# Fitting a nanobody to a bacterial DUF3368 protein

The nanobody covers a mixed surface on its target, a bacterial DUF3368 domain-containing protein. Two helical segments offer leucines and exposed backbone, a nearby strand presents a tyrosine, and charged side chains line the edges.

Target sequence: MTDKLTVVITDTSCFIILEKLQALHLLPQLFGNIITTPEIAAEYGNPLPDWVNIQTVTNTELQQQLAQQVDPGEASAIALAAEIDCDYLLTDDKDARKLAAKRGIAIKGSGGVLLLAKELGAIPLLKPYLEKMQQTNFRISSQLIEALLRDAGE

Starting nanobody: QVQLQESGGGLVQAGGSLRVSCAASGRTFRILATAWFRQAPGKEREFLAAMLSNGFTNYGDSVRGRFTISRDYAKNSVDLQLDGLRPEDTAVYYCAAVYILSGGGPRGEKRYWGQGTQVTVSS

Predicted structure:
């Protein structure tokens, strides 16, 4: 049954870096159902692709609690992930990852998305994407880059 | 834990065709990709094709136009049709299920590999 889909919540940082890498299209190739919040959509600042579903958080009490620890966009995404049955929250922010993990929400970063894309043939090489990522102000450790390239066989 | 069983390998003359199949036994539908790889003696494992859970397919460059990945709904399997076979296609053909686990990083993916099926192409 081909319509069983991974539900993925994307925060602003993941949208921004994947757009800069011209790799945003990889999300629907790898994951079937991409959902974000109105707060993330507003912070993104560009029209979102048609395949992104926008859903409003209903548990606003949780959202307000989380906003004391992370920015408003990330708070909305974590709150949404907690109230729906999502497979992964996509985030590169350390504080957001920590909060999501404490609540049992599965997490994947932009580097992990690119590695999976390479492994499943959606991109031919991982290394050019990681090099372009390093040319931005996106923070990624050399340890993580080396591990990603090793896992990719590059 | 996913269990995968490949079938359909064998001996075939150059120019011939084979269909290899990957069946997962006793499993419900999962948010996983199913992929085919091959490995010849002394070479690294080579990506051939993937069927993603949303229906997208991807192919390795070396097999473009000759191999076709498809789903067999009756058998609940992911098949790879191997056409125009050449002696250099001789290898063990593996299927793998790829799924994503939480772990706070890129190493959350898990892979389950089948035992492999031998494809031998004679001149």
């Amino acid at each position: 049954m081909t319509d069983k889909l991974t539900v993925v919540i994307t925060d602003t940082s993941c949208f921004i870096i994947l757009e800069k890498l011209q790799a945003l299209h990889l999300l629907p190739q790898l994951f079937g159902n991409i959902i974000t919040t109105p707060e993330i959509a507003a912070e993104y600042g560009n029209p979102l692709p048609d395949w992104v579903n926008i859903q409003t958080v209903t548990n606003t009490e949780l959202q307000q609690q989380l906003a004391q620890q992370v920015d408003p966009g990330e708070a909305s995404a974590i709150a949404l992930a907690a109230e729906i049955d999502c497979d992964y929250l996509l985030t590169d922010d350390k504080d957001a990852r920590k909060l999501a993990a404490k609540r049992g929400i599965a997490i994947k970063g932009s580097g992990g998305v690119l590695l999976l894309a390479k492994e499943l043939g959606a991109i031919p090489l991982l290394k050019p994407y990681l090099e372009k990522m390093q040319q931005t102000n996106f923070r990624i450790s050399s340890q993580l880059i080396e591990a990603l390239l090793r896992d990719a066989g590059e | 834990q996913v269990q995968l069983q490949e079938s359909g390998g064998g001996l075939v003359q150059a120019g011939g065709s084979l269909r290899v199949s990957c069946a997962a036994s006793g499993r419900t539908f999962r948010i996983l990709a199913t992929a085919w790889f091959r490995q010849a003696p002394g070479k690294e494992r080579e990506f051939l094709a993937a069927m993603l859970s949303n229906g997208f397919t991807n192919y390795g460059d070396s097999v473009r136009g000759r191999f076709t990945i498809s789903r067999d709904y009756a058998k609940n399997s992911v098949d790879l049709q191997l056409d125009g076979l050449r002696p250099e296609d001789t290898a063990v053909y593996y299927c793998a299920a790829v799924y994503i686990l939480s772990g706070g990083g890129p190493r959350g993916e898990k892979r389950y590999w089948g035992q492999g099926t031998q494809v031998t192409v004679s001149s």

All structures and effects here come from computing and comparing models, not from measurement. Numbering is sequential along each chain rather than by an antibody scheme, and residues are the binder's unless marked as the target's.

At the start, A33, F47, A50 and L52 gather around target L120. N54 and N58 hydrogen-bond to the target's backbone, while E109 and R111 form salt bridges with target K108 and E119. Each candidate makes swaps in the binding loops (CDRs) of the current lead, initially this design, and only those that improve on it are carried forward.

## F29→I/F56→H/G104→E/R107→E

What comes of changing all three loops at once? The calculation disfavors it and finds no reliable binding mode. Only F56, in CDR2, has steady contacts to lose, against target P28 and Q29. The more polar histidine may suit that spot less, or the added negative charge in CDR3 may matter.

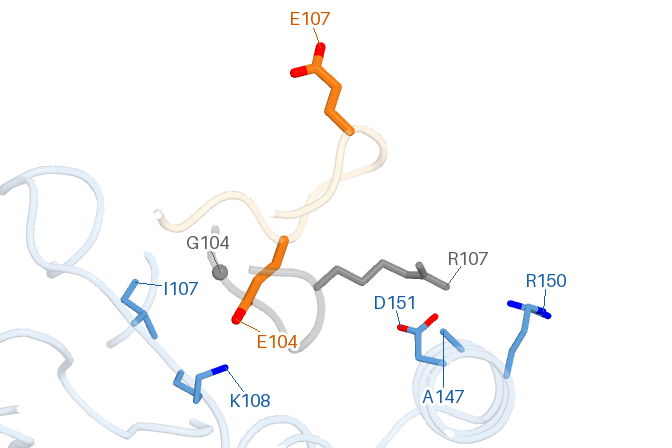
G104→E/R107→E overlaid on the earlier pose near target K108, R150 and D151, with old side chains gray, new ones orange and target residues blue. Dashes in these pictures mark polar contacts in a single prediction; the text counts only contacts that most of the models share.

## A50→F/G55→Q/S102→T/R107→A

How do two larger CDR2 residues fare alongside two CDR3 swaps? They make a poorer predicted binder, with no dependable placement. In the current lead, A50 rests against target L120, G55 grazes target T2, and the other two lack steady contacts. Phenylalanine could crowd a space that alanine fits, though its effect is not isolated.

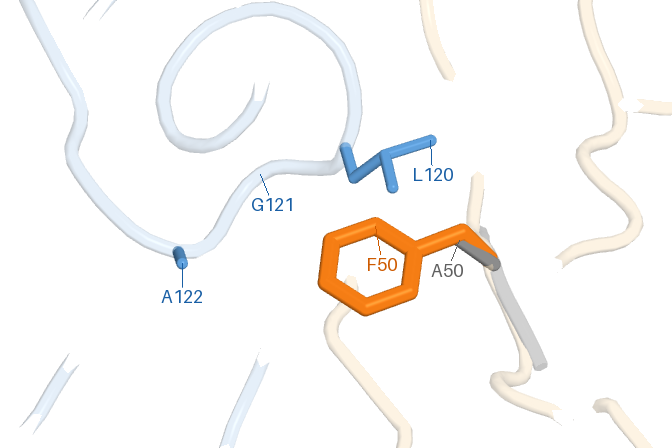
A50→F overlaid on the earlier pose beside target L120, G121 and A122.

## F29→G/V98→P/I100→M/R111→S

What if a CDR1 glycine accompanies three CDR3 swaps? The set is predicted to be deleterious, and its pose is uncertain. Serine cannot reproduce the R111 salt bridge to target E119, and methionine alters the side chain lying against target Y88. Proline may also distort the loop's base, where V98 brushes target L116 and L120.

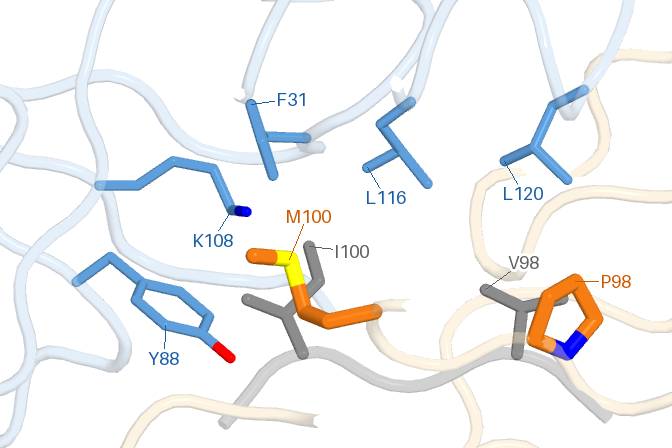
I100→M/V98→P overlaid on the earlier pose near target Y88, L116 and L120.

## P106→Y

Does a lone tyrosine in CDR3 make a difference? This candidate is predicted to bind worse and cannot be placed with confidence. P106 has no steady target contact, so contacts do not explain the result.

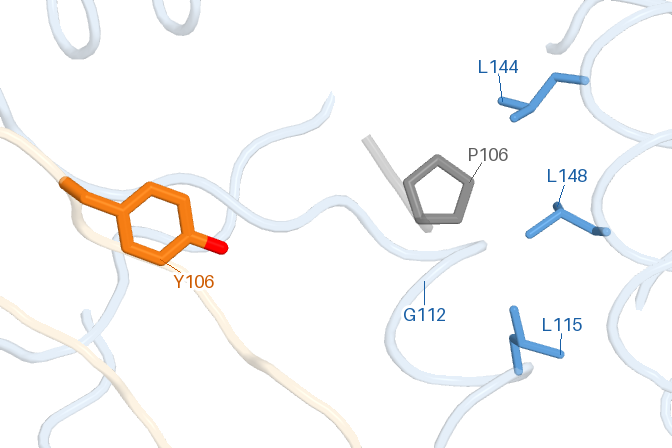
P106→Y overlaid on the earlier pose near target L115, L144 and L148.

## I31→N/I100→V/G105→D

What follows from replacing two isoleucines and a glycine? The combination is disfavored, with no convincing pose. In CDR1, I31 lightly touches target L5. In CDR3, I100 meets target Y88 and G105 has no steady partner. Lost hydrophobic surface or lost glycine flexibility could be responsible.

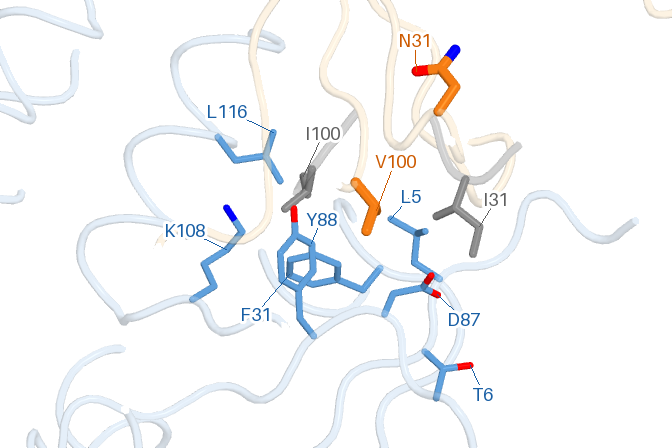
I100→V/I31→N with target L5, T6, D87 and Y88.

## N54→T

Does it matter which small polar residue occupies this CDR2 position? Threonine is predicted to bind far better, and this candidate becomes the current lead.

Asparagine hydrogen-bonds to the backbone of target P28 and Q29. Threonine keeps only the latter bond but nestles against target Q29 and F31, and elsewhere E109 gains a backbone hydrogen bond with target Y88. Carrying both a hydroxyl and a methyl group, threonine plausibly suits a site where exposed backbone adjoins an aromatic ring.

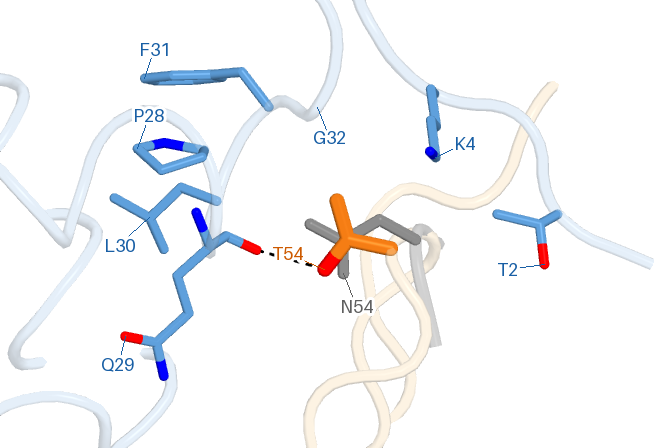
N54→T with target P28, Q29 and F31.

## A50→Y/E109→W/R111→Y

What do aromatic rings do at one CDR2 and two CDR3 positions? The calculation strongly disfavors them. The salt bridges to target K108 and E119 vanish, and the binder moves to another surface. Y50 lies against target E39, A42 and E43 instead of target L120, while W109 and Y111 settle around target A41. These new contacts apparently cannot make up for the old ones.

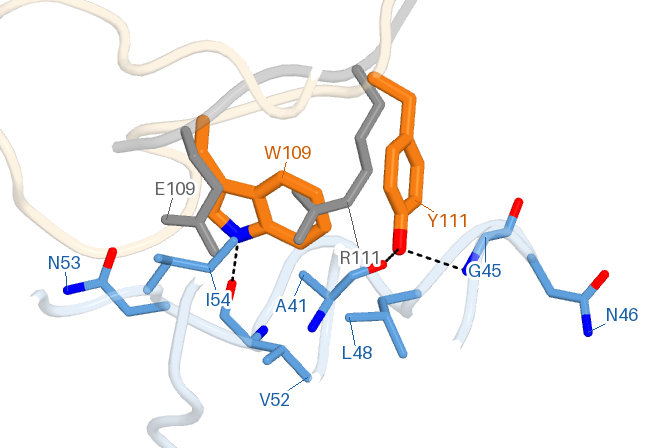
E109→W/R111→Y near target A41, G45 and L48, with the old binder overlaid on the new pose.

## R30→L/L52→F/T54→N/N58→H

How does a CDR1 leucine combine with three CDR2 swaps? The result is a much poorer predicted binder, without a trustworthy pose. Leucine cannot form the R30 salt bridge to target D87, and T54→N undoes the earlier gain. The contacts of L52 and N58 with target Q29 and L120 are also at stake, so no single swap can be blamed.

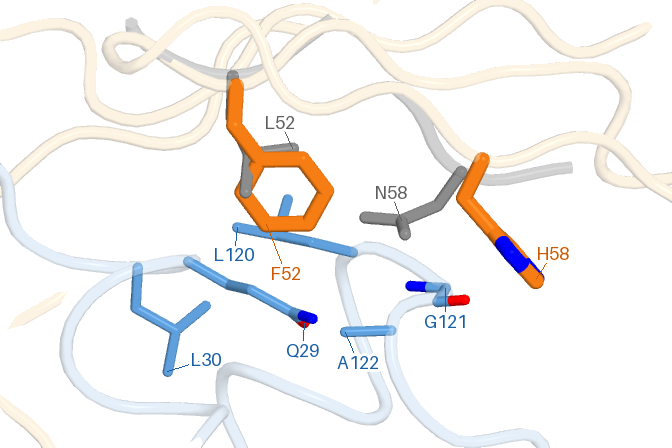
N58→H/L52→F with target Q29, L30 and L120.

## S53→R/T54→S/V98→A/R111→Q

What about two swaps each in CDR2 and CDR3? Together they are predicted to be strongly deleterious, leaving the placement unresolved. Serine lacks the T54 methyl group, and glutamine lacks the charge that pairs R111 with target E119. Either may count, as may replacing S53, which bonds to the backbone of target D3, or trimming V98 near target L120.

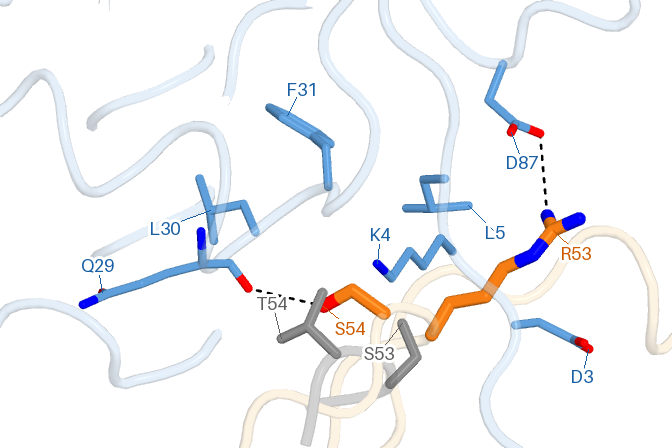
T54→S/S53→R with target D3, K4, Q29 and F31.

## T54→N/E109→D/R111→L

What happens when asparagine returns to CDR2 with two CDR3 swaps? The set is predicted to be about neutral, so the current lead stays. In a shifted pose, N54 and L111 only skim the target. D109 still pairs with target K108 but sits near the like charge of target E119.

New contacts may compensate: R30 pairs with target D3, I100 meets target D87, and P106 bonds backbone to backbone with target G109. The value of T54 and R111 thus seems to depend on context.

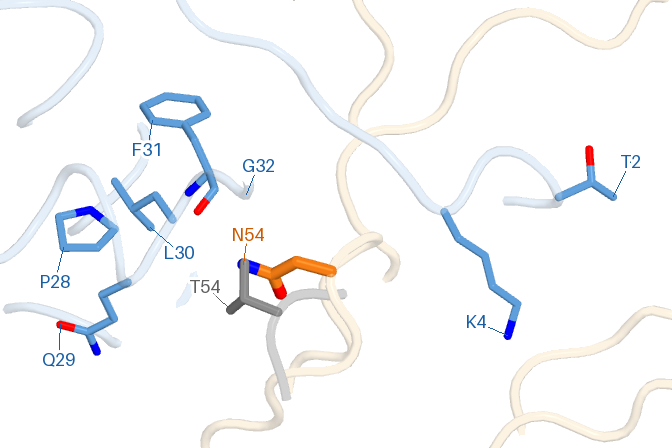
T54→N with target P28, Q29, F31 and G32.

## L52→F

How does phenylalanine alone compare with leucine at this CDR2 position? It is disfavored by the calculation. The ring keeps contact with target L30 and L120 but loses target Q29, as does the hydrogen bond from N58. Those losses appear to outweigh new packing of L32 against target F31 and V98 against target L120.

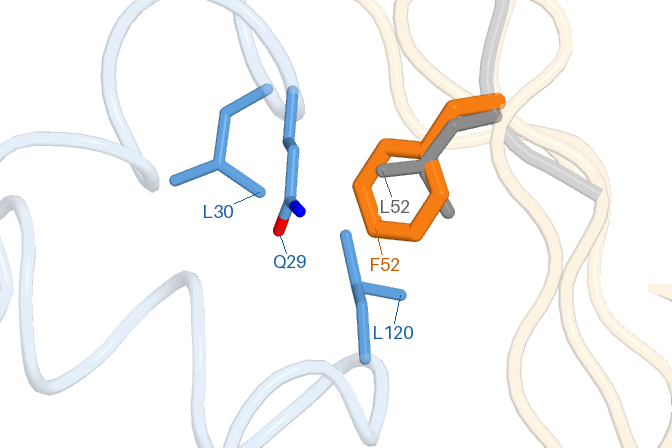
L52→F with target Q29, L30 and L120.

## L52→F/N58→T/L101→P

And if that phenylalanine comes with a CDR2 threonine and a CDR3 proline? The trio is predicted to be beneficial and becomes the current lead.

F52 again touches target L30 and L120. T58 gives up asparagine's bond to target Q29 but keeps the one to the backbone of target L120. R30 gains a salt bridge with target D85 and L32 reaches target F31, while A33 leaves target L120. Since F52 alone is disfavored, T58, P101 or both must tip the balance. Position 101 has no steady contact before or after, so proline could act through loop shape.

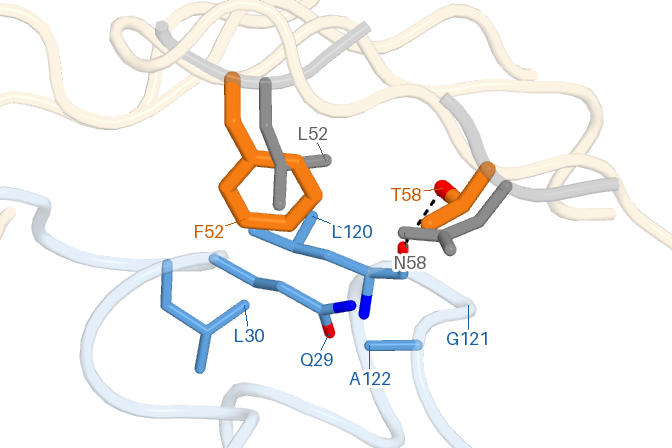
N58→T/L52→F with target Q29, L30, L120 and A122.

## G55→R/G104→N/P106→A/E109→K

What does a CDR3 charge reversal do amid three other swaps? This candidate is predicted to bind far worse. K109 pairs with target E119, giving up glutamate's salt bridge to target K108 and hydrogen bonds to target Y88. A106 picks up that tyrosine, I100 loses target D87, and neither N104 nor CDR2's R55 engages. The reversal is a plausible cause, though it is not tested alone.

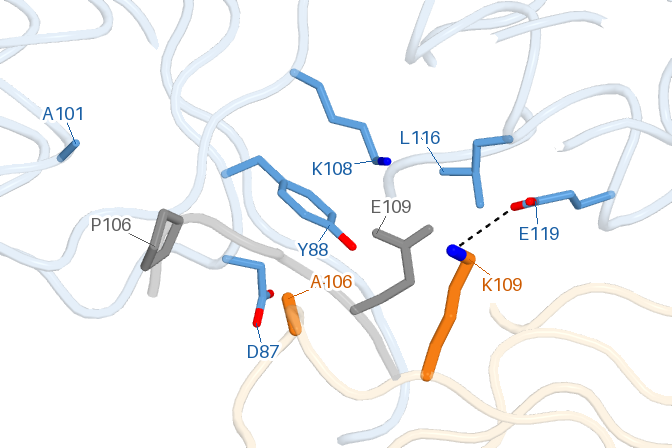
E109→K/P106→A with target Y88, K108 and E119.

## F52→I/T54→N/G108→S

How do isoleucine and asparagine in CDR2 fare with serine in CDR3? They are strongly disfavored. I52 keeps the same partners, target L30 and L120, and S108 merely grazes target Y88. N54 resumes its original backbone bonds without threonine's packing against target Q29 and F31, a loss that may explain much of the drop.

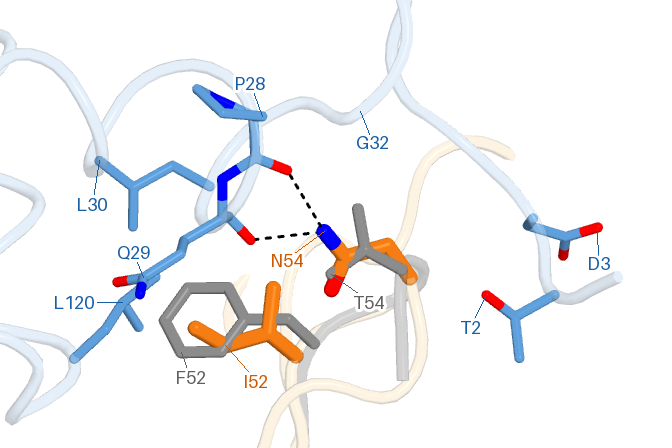
T54→N/F52→I with target P28, Q29, L30 and L120.

## F52→M/V98→A/G108→S/R111→Q

What if a flexible CDR2 methionine joins three CDR3 swaps? Predicted binding is much worse, and the pose shifts. M52 holds target L120 but not L30, A98 no longer reaches target L120, and Q111 loses the bridge to target E119. S108 has no steady contact, and E109 drops a hydrogen bond to target Y88. These losses probably add up.

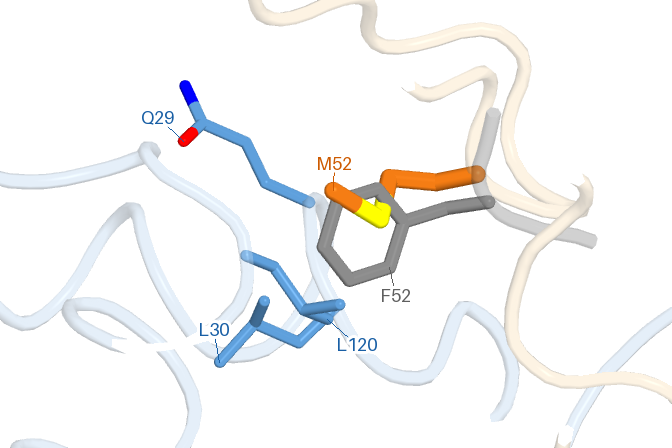
F52→M with target Q29, L30 and L120.

## F29→D/T34→V/S53→R/P106→V

Where do two CDR1 swaps lead, with one each in CDR2 and CDR3? They give a better predicted binder, which becomes the current lead.

S53 bonds to the backbone of target D3. The longer R53 instead lies along target M1, K4 and T6, hydrogen-bonding to the last two. V106 finds a hydrophobic partner in target I107, while D29 and V34 only brush the target's N-terminal stretch. R30 loses its bridge to target D85. R53 and V106 look the likeliest contributors, but neither is isolated, and R53 also appears in a strongly disfavored set.

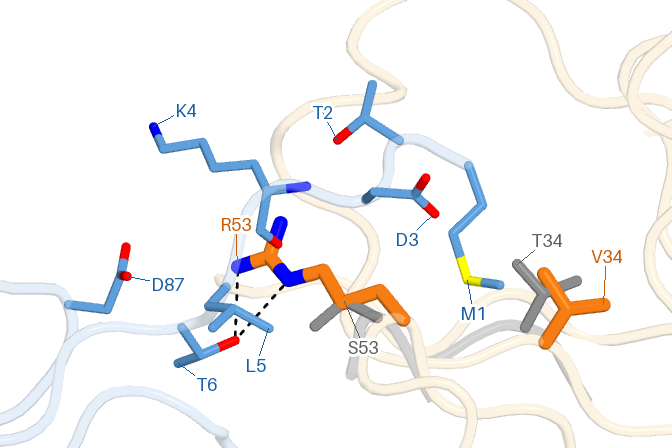
S53→R/T34→V with target M1, D3, K4 and T6.

## What the predictions favor

The best design carries F29→D/T34→V/L52→F/S53→R/N54→T/N58→T/L101→P/P106→V. Its interface is confidently modelled, and it is predicted to bind far better than the start.

Final nanobody: QVQLQESGGGLVQAGGSLRVSCAASGRTDRILAVAWFRQAPGKEREFLAAMFRTGFTTYGDSVRGRFTISRDYAKNSVDLQLDGLRPEDTAVYYCAAVYIPSGGGVRGEKRYWGQGTQVTVSS

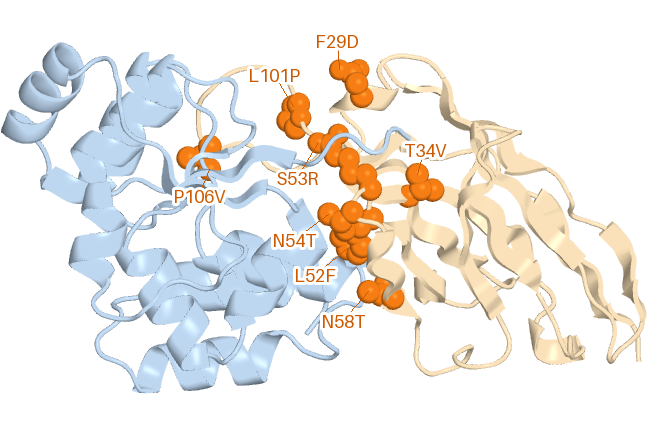
The final complex, with the target pale blue, the binder pale orange and side chains that differ from the start as orange spheres.

The predictions favor hydrophobic cover over target L120, supplied by F47, F52 and V98, with compact hydrogen-bonding residues at 54 and 58. T54, which both bonds and packs beside target Q29 and F31, has the clearest individual support. F52 is favored only in combination.

In CDR3, they favor hydrophobic I100 against target Y88, an acid at 109 for target K108 and, in most settings, arginine at 111 for target E119. A long hydrogen-bond donor at 53 and a small hydrophobic residue at 106 extend the interface, though their support comes from one shared candidate.

They argue against tyrosine at 106 and, from combined swaps only, against aromatic bulk at 50, shrinking V98 and removing or reversing the negative charge at 109.